Client: The residue that stands out at this site is a lysine on one of the target's helices, a positive charge with greasy phenylalanine and methionine neighbors. The target is a nucleotidyltransferase domain-containing protein from Dyadobacter, and the binder is a nanobody. Here are the two starting sequences.

Target: MSNRKIPESVARLTEDFITHVDKLHGERLDKVILYGSYARGEERIDSDVDYLVILNDDEIRTFKEISNLSPVTFELSIQYSVSVSAIPVSKSKFMQEWSPLYHNVRNEGIVI

Starting binder: EVQLVESGGGLVQAGGSLRLSCVASGITISSASLAWYRQPPGNERDWVATIDGGETFYADSVKGRFTVSRDNAKNTLYLQMNSLEPEDTATYYCWDWDNDIWGQGTLVTVSS

In silico complex, binder last:
Amino acid sequence: MSNRKIPESVARLTEDFITHVDKLHGERLDKVILYGSYARGEERIDSDVDYLVILNDDEIRTFKEISNLSPVTFELSIQYSVSVSAIPVSKSKFMQEWSPLYHNVRNEGIVI
Amino acid sequence: EVQLVESGGGLVQAGGSLRLSCVASGITISSASLAWYRQPPGNERDWVATIDGGETFYADSVKGRFTVSRDNAKNTLYLQMNSLEPEDTATYYCWDWDNDIWGQGTLVTVSS
């Protein structure tokens, strides 16, 4: 994880995002991590705001969970005029598996 | 209150070995998800290794040279560092997943 702070430009968006995700998942929610260009301080005007949603479930149906998140990301994208992306993953999969995504989140991610 | 305190850093010659300690209070090491990070001078924090559920995971740059272990009786996490190289020079931190708590860090300097 990074020691960077959440960019001020997305502070309210991030607060709203975690509020919606907390309502959606309840106790299933472990944490939300901001990653990508906003986490690195390299964002451009057309950059996505990228969130990783960590769930306590041992296994998840990734496509189904993305579909469950779509209303939240769509609403917030309109409200804040940015593209909001959210990828759900179980804690165990994030901890145990290698991918370019998980590698980058481990290094650059900002915990919300 | 959760606290993590690193120790064991120092000056070591290239090819040498060093063992870092992270003493935890307010959590039980045996059930915690913990990581080692390092921050080279003038650079961002880099993920080094993770221990979760009795399993360990390593960054490619340290695989085969570094080993994470724990002593549950002392509530202490260890990082055994072997075959040290000048690029391993950094401040080393332990990090607790559940509470998002960092230790103060311990400096390792590897001289050629």
């Amino acid at each position: 994880m990074s020691n960077r702070k959440i960019p001020e430009s997305v502070a309210r968006l991030t607060e709203d995002f975690i509020t919606h995700v907390d309502k959606l998942h309840g106790e299933r929610l472990d944490k939300v991590i901001l990653y990508g260009s906003y986490a690195r301080g390299e964002e451009r005007i057309d950059s996505d705001v990228d969130y990783l949603v960590i769930l306590n479930d041992d296994e998840i149906r990734t496509f189904k969970e993305i579909s469950n998140l779509s209303p939240v990301t769509f609403e917030l994208s309109i409200q804040y005029s940015v593209s909001v992306s959210a990828i759900p993953v179980s804690k165990s999969k994030f901890m145990q598996e290698w991918s370019p995504l998980y590698h980058n989140v481990r290094n650059e991610g900002i915990v919300i | 209150e959760v606290q993590l305190v690193e120790s064991g850093g120092g000056l070591v010659q290239a090819g040498g070995s060093l063992r870092l300690s992270c003493v935890a209070s307010g959590i039980t090491i045996s059930s915690a998800s913990l990581a080692w990070y390092r921050q080279p001078p003038g650079n961002e924090r880099d993920w080094v290794a993770t221990i979760d559920g009795g399993e360990t995971f390593y960054a490619d740059s340290v695989k085969g040279r570094f080993t994470v272990s724990r002593d549950n009786a002392k509530n202490t996490l260890y990082l055994q560092m072997n075959s040290l190289e000048p690029e391993d020079t950094a401040t080393y931190y332990c990090w607790d997943w559940d509470n998002d708590i960092w230790g103060q860090g311990t400096l390792v300097t590897v001289s050629s």

Client: How does the starting binder meet that lysine?

Consultant: The lysine is the target's Lys91, and binder residues are numbered straight along the chain shown. Ser33, in the first binding loop (CDR1), hydrogen-bonds to Lys91. Trp97, in the third loop (CDR3), packs against it and against the target's Asp30, Lys31, Ile54, Phe94 and Met95. Around these, Phe57 in the second loop (CDR2) covers Met95 and Gln96, while Trp95 in CDR3 rests on Met1. All structures and binding outcomes discussed here are computed, and none has been measured.

Client: Start with Trp97, in the middle of CDR3. What does Trp97Thr do to this baseline?

Consultant: It is predicted to weaken binding greatly, so the baseline stays as it is. Trp97 hydrogen-bonds to Asp30, packs across the whole Lys91 patch, and uses its backbone to hydrogen-bond to Lys31. With Thr97 the model settles on no reliable arrangement, so there are no new contacts to read. A likely reason is size: threonine is too small to cover what the tryptophan covers.

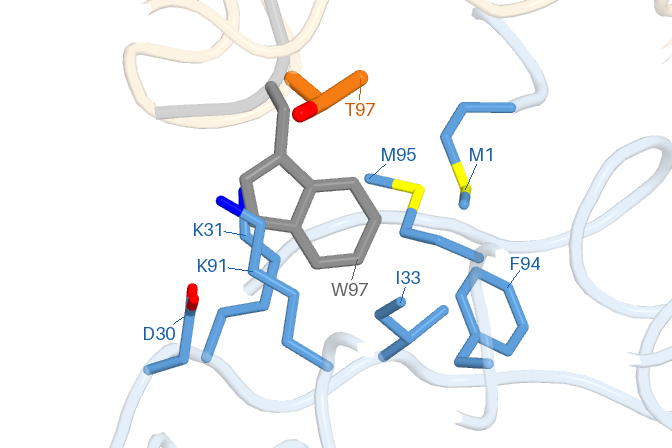
Trp97Thr, with the old side chain in gray, the new one in orange and the target's residues, including Asp30, Lys31, Lys91, Phe94 and Met95, in blue. Dashes in these pictures mark polar contacts in a single prediction; the description keeps to bonds found in a majority of the models.

Client: Asp100 lies near the end of CDR3. What about Asp100Thr?

Consultant: Predicted binding is essentially unchanged, and the baseline is kept. Asp100 packs on the target's Val111; Thr100 makes only slight contact with Val111 and Lys31. Elsewhere, the binder's Asp52 now packs on Met95. The original contact was modest, which may be why its loss costs little.

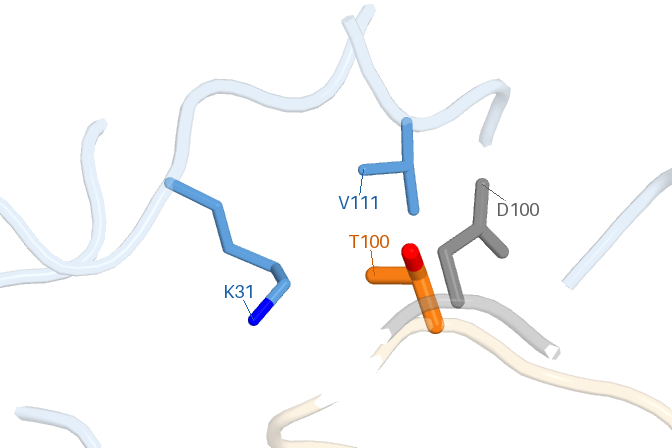
Asp100Thr, shown with the target's Lys31 and Val111.

Client: The next candidate changes two CDR3 positions at once, Asp98Asn/Asp100Asn. How does it fare?

Consultant: It is expected to be a stronger binder, and both edits join the baseline. Asp98 sits close to the target's Asp30, negative beside negative. Asn98 carries no charge and lightly touches Lys31 and Lys91, while Asn100 still packs on Val111. Relief of that repulsion is a plausible reason, but the two edits arrive together, so the gain can't be divided between them.

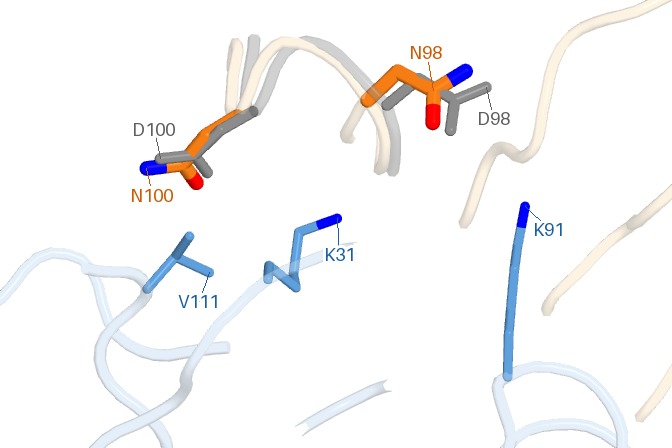
Asp98Asn/Asp100Asn, shown with the target's Lys31, Lys91 and Val111.

Client: With both asparagines in place, move to CDR2. What happens with Phe57Arg?

Consultant: Predicted binding is reduced, so Phe57 stays. The phenylalanine packs on Met95 and Gln96. Arg57 keeps its contact with Gln96 and adds a side-chain hydrogen bond to that residue's backbone, but it no longer packs on Met95. Nearby, Glu55 gains contact with Gln96, while Asp52 packs on Met95 and gives up its salt bridge with Lys91. Losing that charge pairing probably outweighs the new contacts.

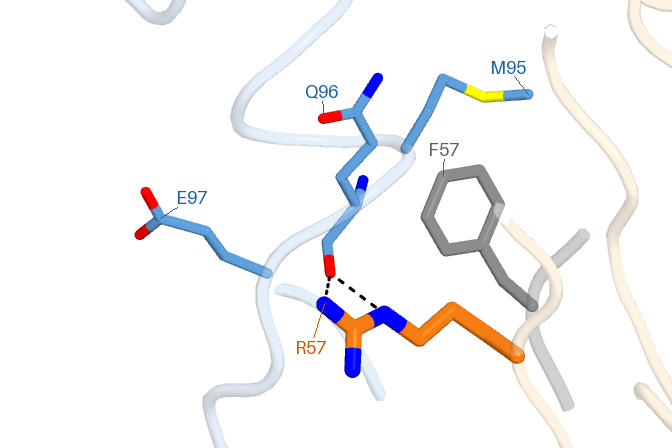
Phe57Arg, shown with the target's Met95, Gln96 and Glu97.

Client: Asp52 is also in CDR2. What if it changes along with a CDR3 position, as Asp52Glu/Asn98Leu?

Consultant: The pair brings a large predicted loss, and the baseline doesn't move. Asp52 forms a salt bridge with Lys91, and Asn98 lightly touches Lys31 and Lys91. The model offers no dependable placement for the pair, so neither new side chain has contacts to interpret. Greasy leucine may suit the charged surroundings of position 98 poorly, but this candidate can't say which edit does the harm.

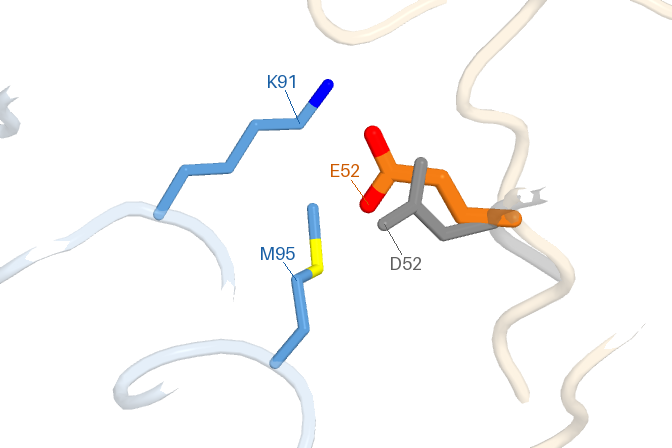
Asp52Glu/Asn98Leu at position 52, with the variant laid onto the earlier design's pose beside the target's Lys91 and Met95.

Client: And Phe57Glu/Asn100Ser, again spanning CDR2 and CDR3?

Consultant: This candidate is expected to be a much weaker binder, so neither edit is kept. Phe57 covers Met95 and Gln96, and Asn100 packs on Val111. Once both change, the predicted complex is too uncertain to show what replaces those contacts. Glutamate lacks the greasy surface that phenylalanine offers Met95, a possible cause, though the serine's share remains unknown.

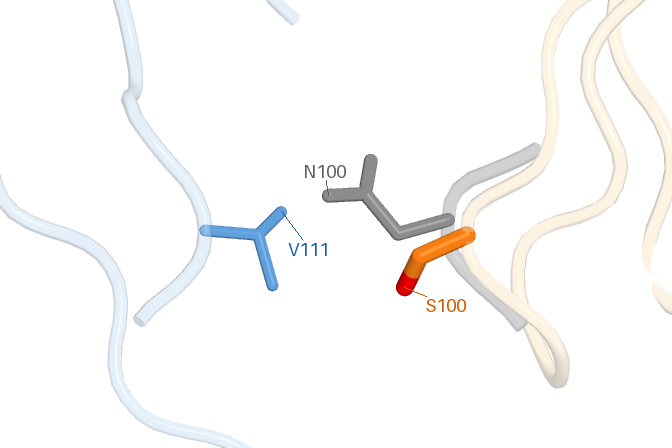
Phe57Glu/Asn100Ser at position 100, with the variant laid onto the earlier design's pose beside the target's Val111.

Client: Another pair is Phe57Asn/Trp97Asp. What is the prediction?

Consultant: Binding is predicted to weaken greatly, and the baseline remains. The pair removes two aromatic side chains: Phe57 from Met95 and Gln96, and Trp97 from the patch running from Asp30 to Met95. No trustworthy pose emerges. Asp97 would also put a negative charge where the tryptophan meets Asp30, which probably hurts, but the effects of the two edits can't be separated here.

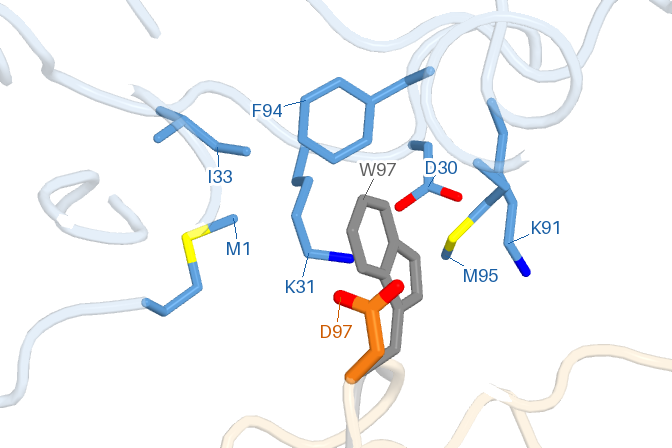
Phe57Asn/Trp97Asp at position 97, with the variant laid onto the earlier design's pose beside the target's Asp30, Lys31, Lys91, Phe94 and Met95.

Client: Back to position 100 on its own. How does Asn100Leu compare?

Consultant: Predicted binding is about the same, so asparagine stays in the baseline. Asn100 packs on Val111; Leu100 packs on Val111, Ile33 and Gly109. The whole pose shifts as well. The side chain of Tyr37, a framework residue, trades its backbone hydrogen bonds at Met1 and Arg106 for one at Met95, and it packs on Arg106 instead of Met1. Glu44 picks up contact with Trp98. The extra greasy contact is perhaps offset by what the shift gives up.

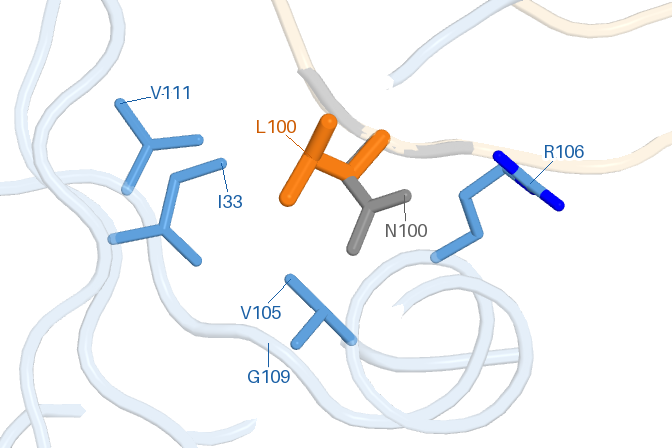
Asn100Leu, with the old binder laid onto the new pose beside the target's Ile33, Val105, Arg106, Gly109 and Val111.

Client: Consider Asp52Glu once more, now joined to a different CDR3 edit: Asp52Glu/Trp97Asn.

Consultant: There is a large predicted loss, and both original residues stay. Asp52 holds its salt bridge with Lys91, while Trp97 covers Lys91 and its neighbors. The model can't place this variant with any assurance. Asparagine is polar but small and not aromatic, so lost coverage is a reasonable suspicion; the glutamate's part is unresolved.

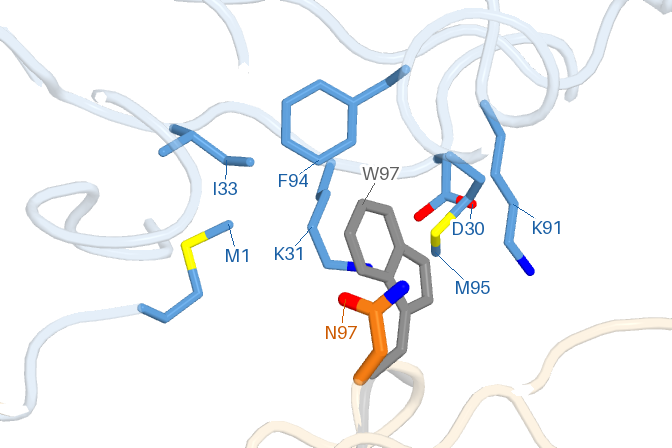
Asp52Glu/Trp97Asn at position 97, with the variant laid onto the earlier design's pose beside the target's Asp30, Lys31, Lys91, Phe94 and Met95.

Client: Thr50, at the CDR2 end nearest the framework, has a quieter role. What does Thr50Ser do?

Consultant: Predicted binding is reduced, and threonine is retained. Both Thr50 and Ser50 only graze Met95, so the listed contacts don't explain the result. Serine does lack threonine's methyl group, which may matter beside a greasy methionine.

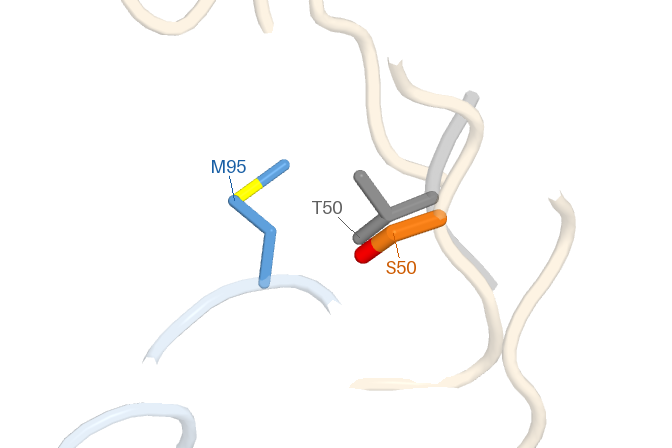
Thr50Ser, shown with the target's Met95.

Client: Trp95 opens the stretch of CDR3 under discussion. What about Trp95Lys?

Consultant: It is expected to be a far weaker binder, so the baseline holds. Trp95 packs on the target's Met1. For Lys95 no contacts can be assigned, because the predicted pose isn't reliable. Replacing a broad aromatic ring with a charged chain probably removes a good partner for the methionine.

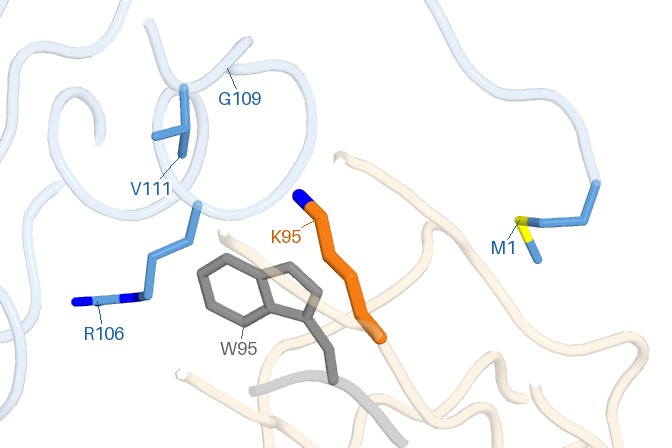
Trp95Lys, shown with the target's Met1, Arg106, Gly109 and Val111.

Client: And Asn98Tyr, at one of the positions already changed in the baseline?

Consultant: Binding is predicted to weaken greatly, and Asn98 is kept. Asparagine makes only light contact with Lys31 and Lys91. The tyrosine variant yields no pose firm enough to interpret. Tyrosine is much bulkier, so crowding is one possible explanation, though the contacts can't confirm it.

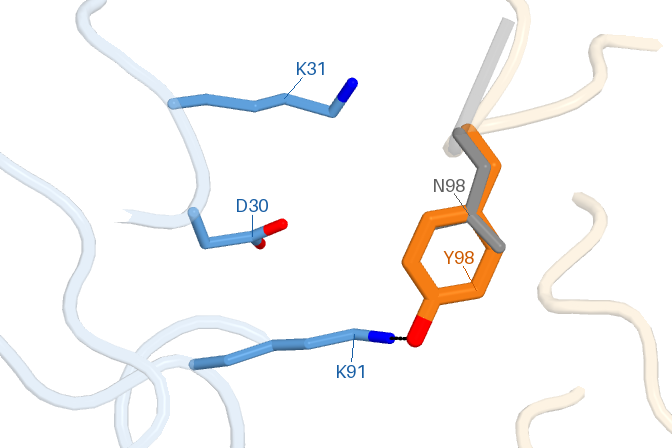
Asn98Tyr, shown with the target's Asp30, Lys31 and Lys91.

Client: Next comes a CDR2 and CDR3 pair, Thr50Val/Trp97Glu.

Consultant: The predicted loss is large, leaving the baseline untouched. Thr50 brushes Met95, and Trp97 spans the Lys91 patch with its hydrogen bond to Asp30. Neither replacement can be located with confidence. Glutamate would bring negative charge toward Asp30, a likely problem, but the valine's contribution can't be told apart.

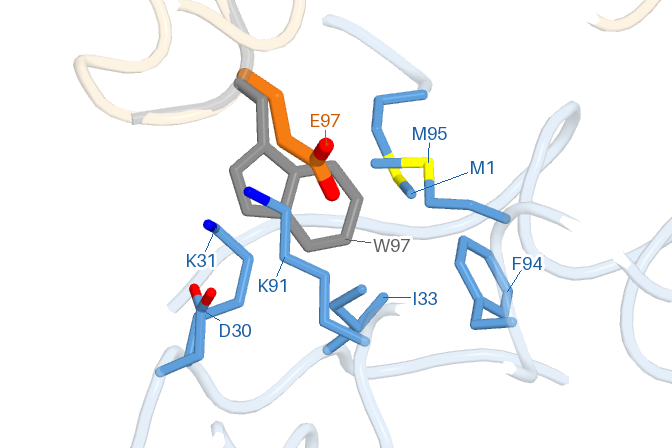
Thr50Val/Trp97Glu at position 97, with the variant laid onto the earlier design's pose beside the target's Asp30, Lys31, Lys91, Phe94 and Met95.

Client: What if position 97 becomes polar without a charge, and nothing else changes: Trp97Gln?

Consultant: This too is predicted to weaken binding greatly, so tryptophan remains. Its contacts with Asp30, Lys31, Ile54, Lys91, Phe94 and Met95 have no readable replacement, since the model reaches no settled pose. Glutamine is uncharged, so repulsion isn't needed to explain a loss here; the missing aromatic surface is the likelier cause.

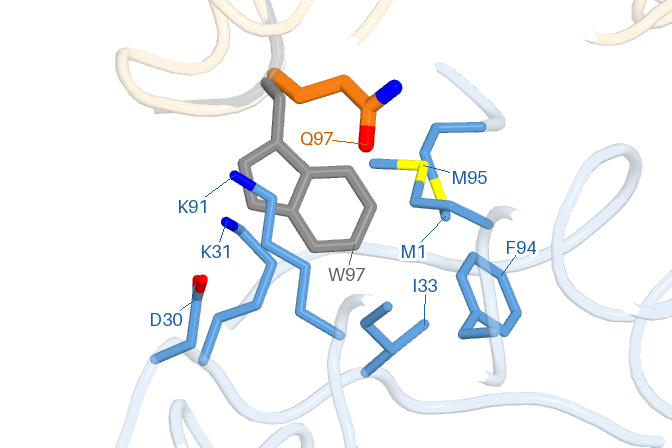
Trp97Gln, with the variant laid onto the earlier design's pose beside the target's Asp30, Lys31, Lys91, Phe94 and Met95.

Client: Turn to CDR1 and the residue that hydrogen-bonds to Lys91. How does Ser33Thr do?

Consultant: Predicted binding is improved, and Thr33 enters the baseline beside Asn98 and Asn100. Ser33 hydrogen-bonds to Lys91; Thr33 keeps that bond and also packs on the lysine. The added methyl group probably supplies the extra contact.

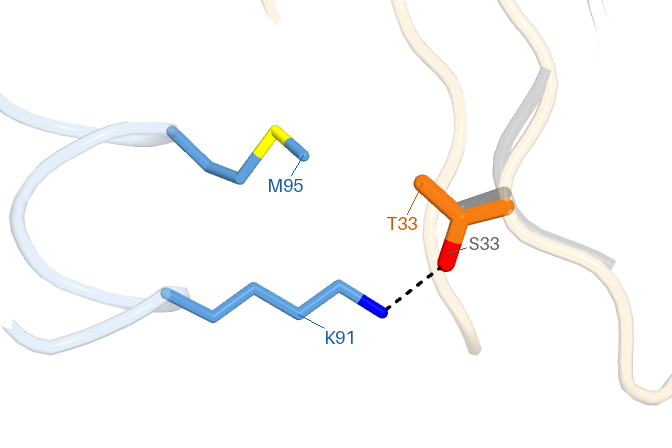
Ser33Thr, shown with the target's Lys91 and Met95.

Client: With Thr33 carried forward, what does Asp52Glu do by itself?

Consultant: It is predicted to weaken binding, so aspartate stays. Asp52 forms a salt bridge with Lys91. Glu52 keeps the salt bridge and packs on the lysine too, so the contacts alone would not foretell a loss. The longer side chain may fit less comfortably, but that is a guess.

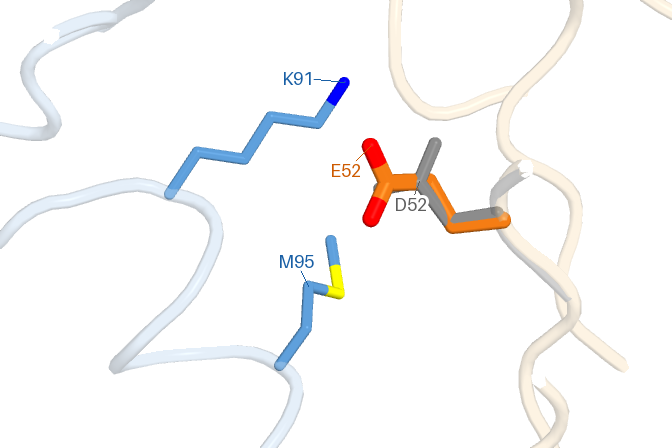
Asp52Glu, shown with the target's Lys91 and Met95.

Client: One more edit at position 97, this time to another aromatic: Trp97Tyr.

Consultant: It is expected to be a stronger binder, and Tyr97 joins the baseline. Tyr97 repeats every listed contact of Trp97, including the hydrogen bond to Asp30 and the backbone hydrogen bond to Lys31. The differences lie elsewhere, as the pose shifts. Thr33 now also packs on Met95, Glu44 packs on Trp98, and the side chain of Tyr37 swaps its backbone hydrogen bonds at Met1 and Arg106 for one at Met95. Tyrosine, aromatic and polar at once, plausibly suits this mixed patch, but the contacts don't show where the gain comes from.

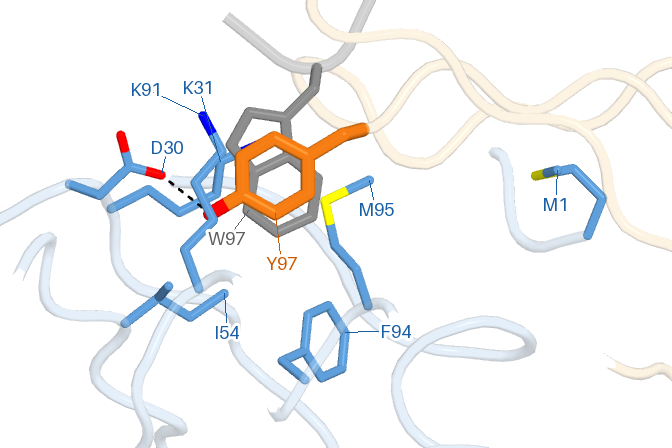
Trp97Tyr, shown with the target's Asp30, Lys31, Ile54, Lys91, Phe94 and Met95.

Client: Which design stands at the end?

Consultant: The last baseline, carrying Ser33Thr/Trp97Tyr/Asp98Asn/Asp100Asn. It is predicted to bind far more strongly than the starting design, and its modelled interface is confident.

Final binder: EVQLVESGGGLVQAGGSLRLSCVASGITISSATLAWYRQPPGNERDWVATIDGGETFYADSVKGRFTVSRDNAKNTLYLQMNSLEPEDTATYYCWDYNNNIWGQGTLVTVSS

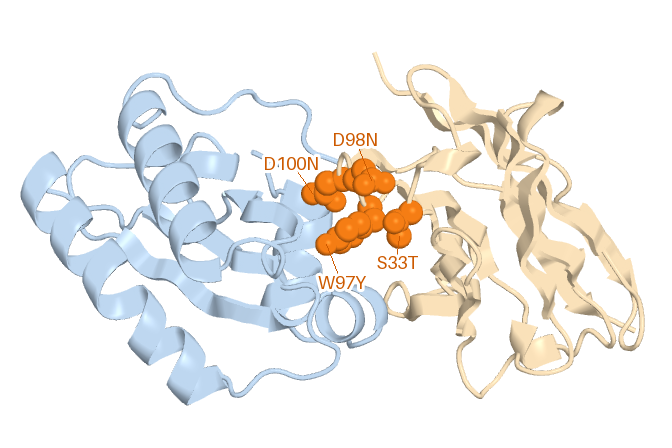
The whole final complex, with the target in pale blue, the binder in pale orange and the side chains that differ from the start as orange spheres.

Client: What, then, does this target want from a binder?

Consultant: The predictions favor an aromatic residue at position 97, tyrosine over tryptophan, lying across Lys91, Phe94 and Met95 and hydrogen-bonding to Asp30. Threonine and glutamine there each bring a large predicted loss on their own; aspartate, asparagine and glutamate do so only in pairs, so their own effects are less certain.

Around Lys91, they favor threonine at 33 and aspartate at 52, where glutamate alone is predicted to be weaker despite keeping the salt bridge. Near Met95, they favor phenylalanine over arginine at 57 and threonine over serine at 50. Tryptophan at 95 looks worth keeping, since lysine there is predicted to cost a great deal.

At 98, asparagine is favored over bulky tyrosine. Removing the negative charge near Asp30 probably helps, though that edit was modelled only together with the one at 100. Position 100 appears forgiving: threonine matched the original aspartate, and leucine matched asparagine. Above all, avoid giving up the aromatic surface over the Lys91 patch for a small or merely polar side chain.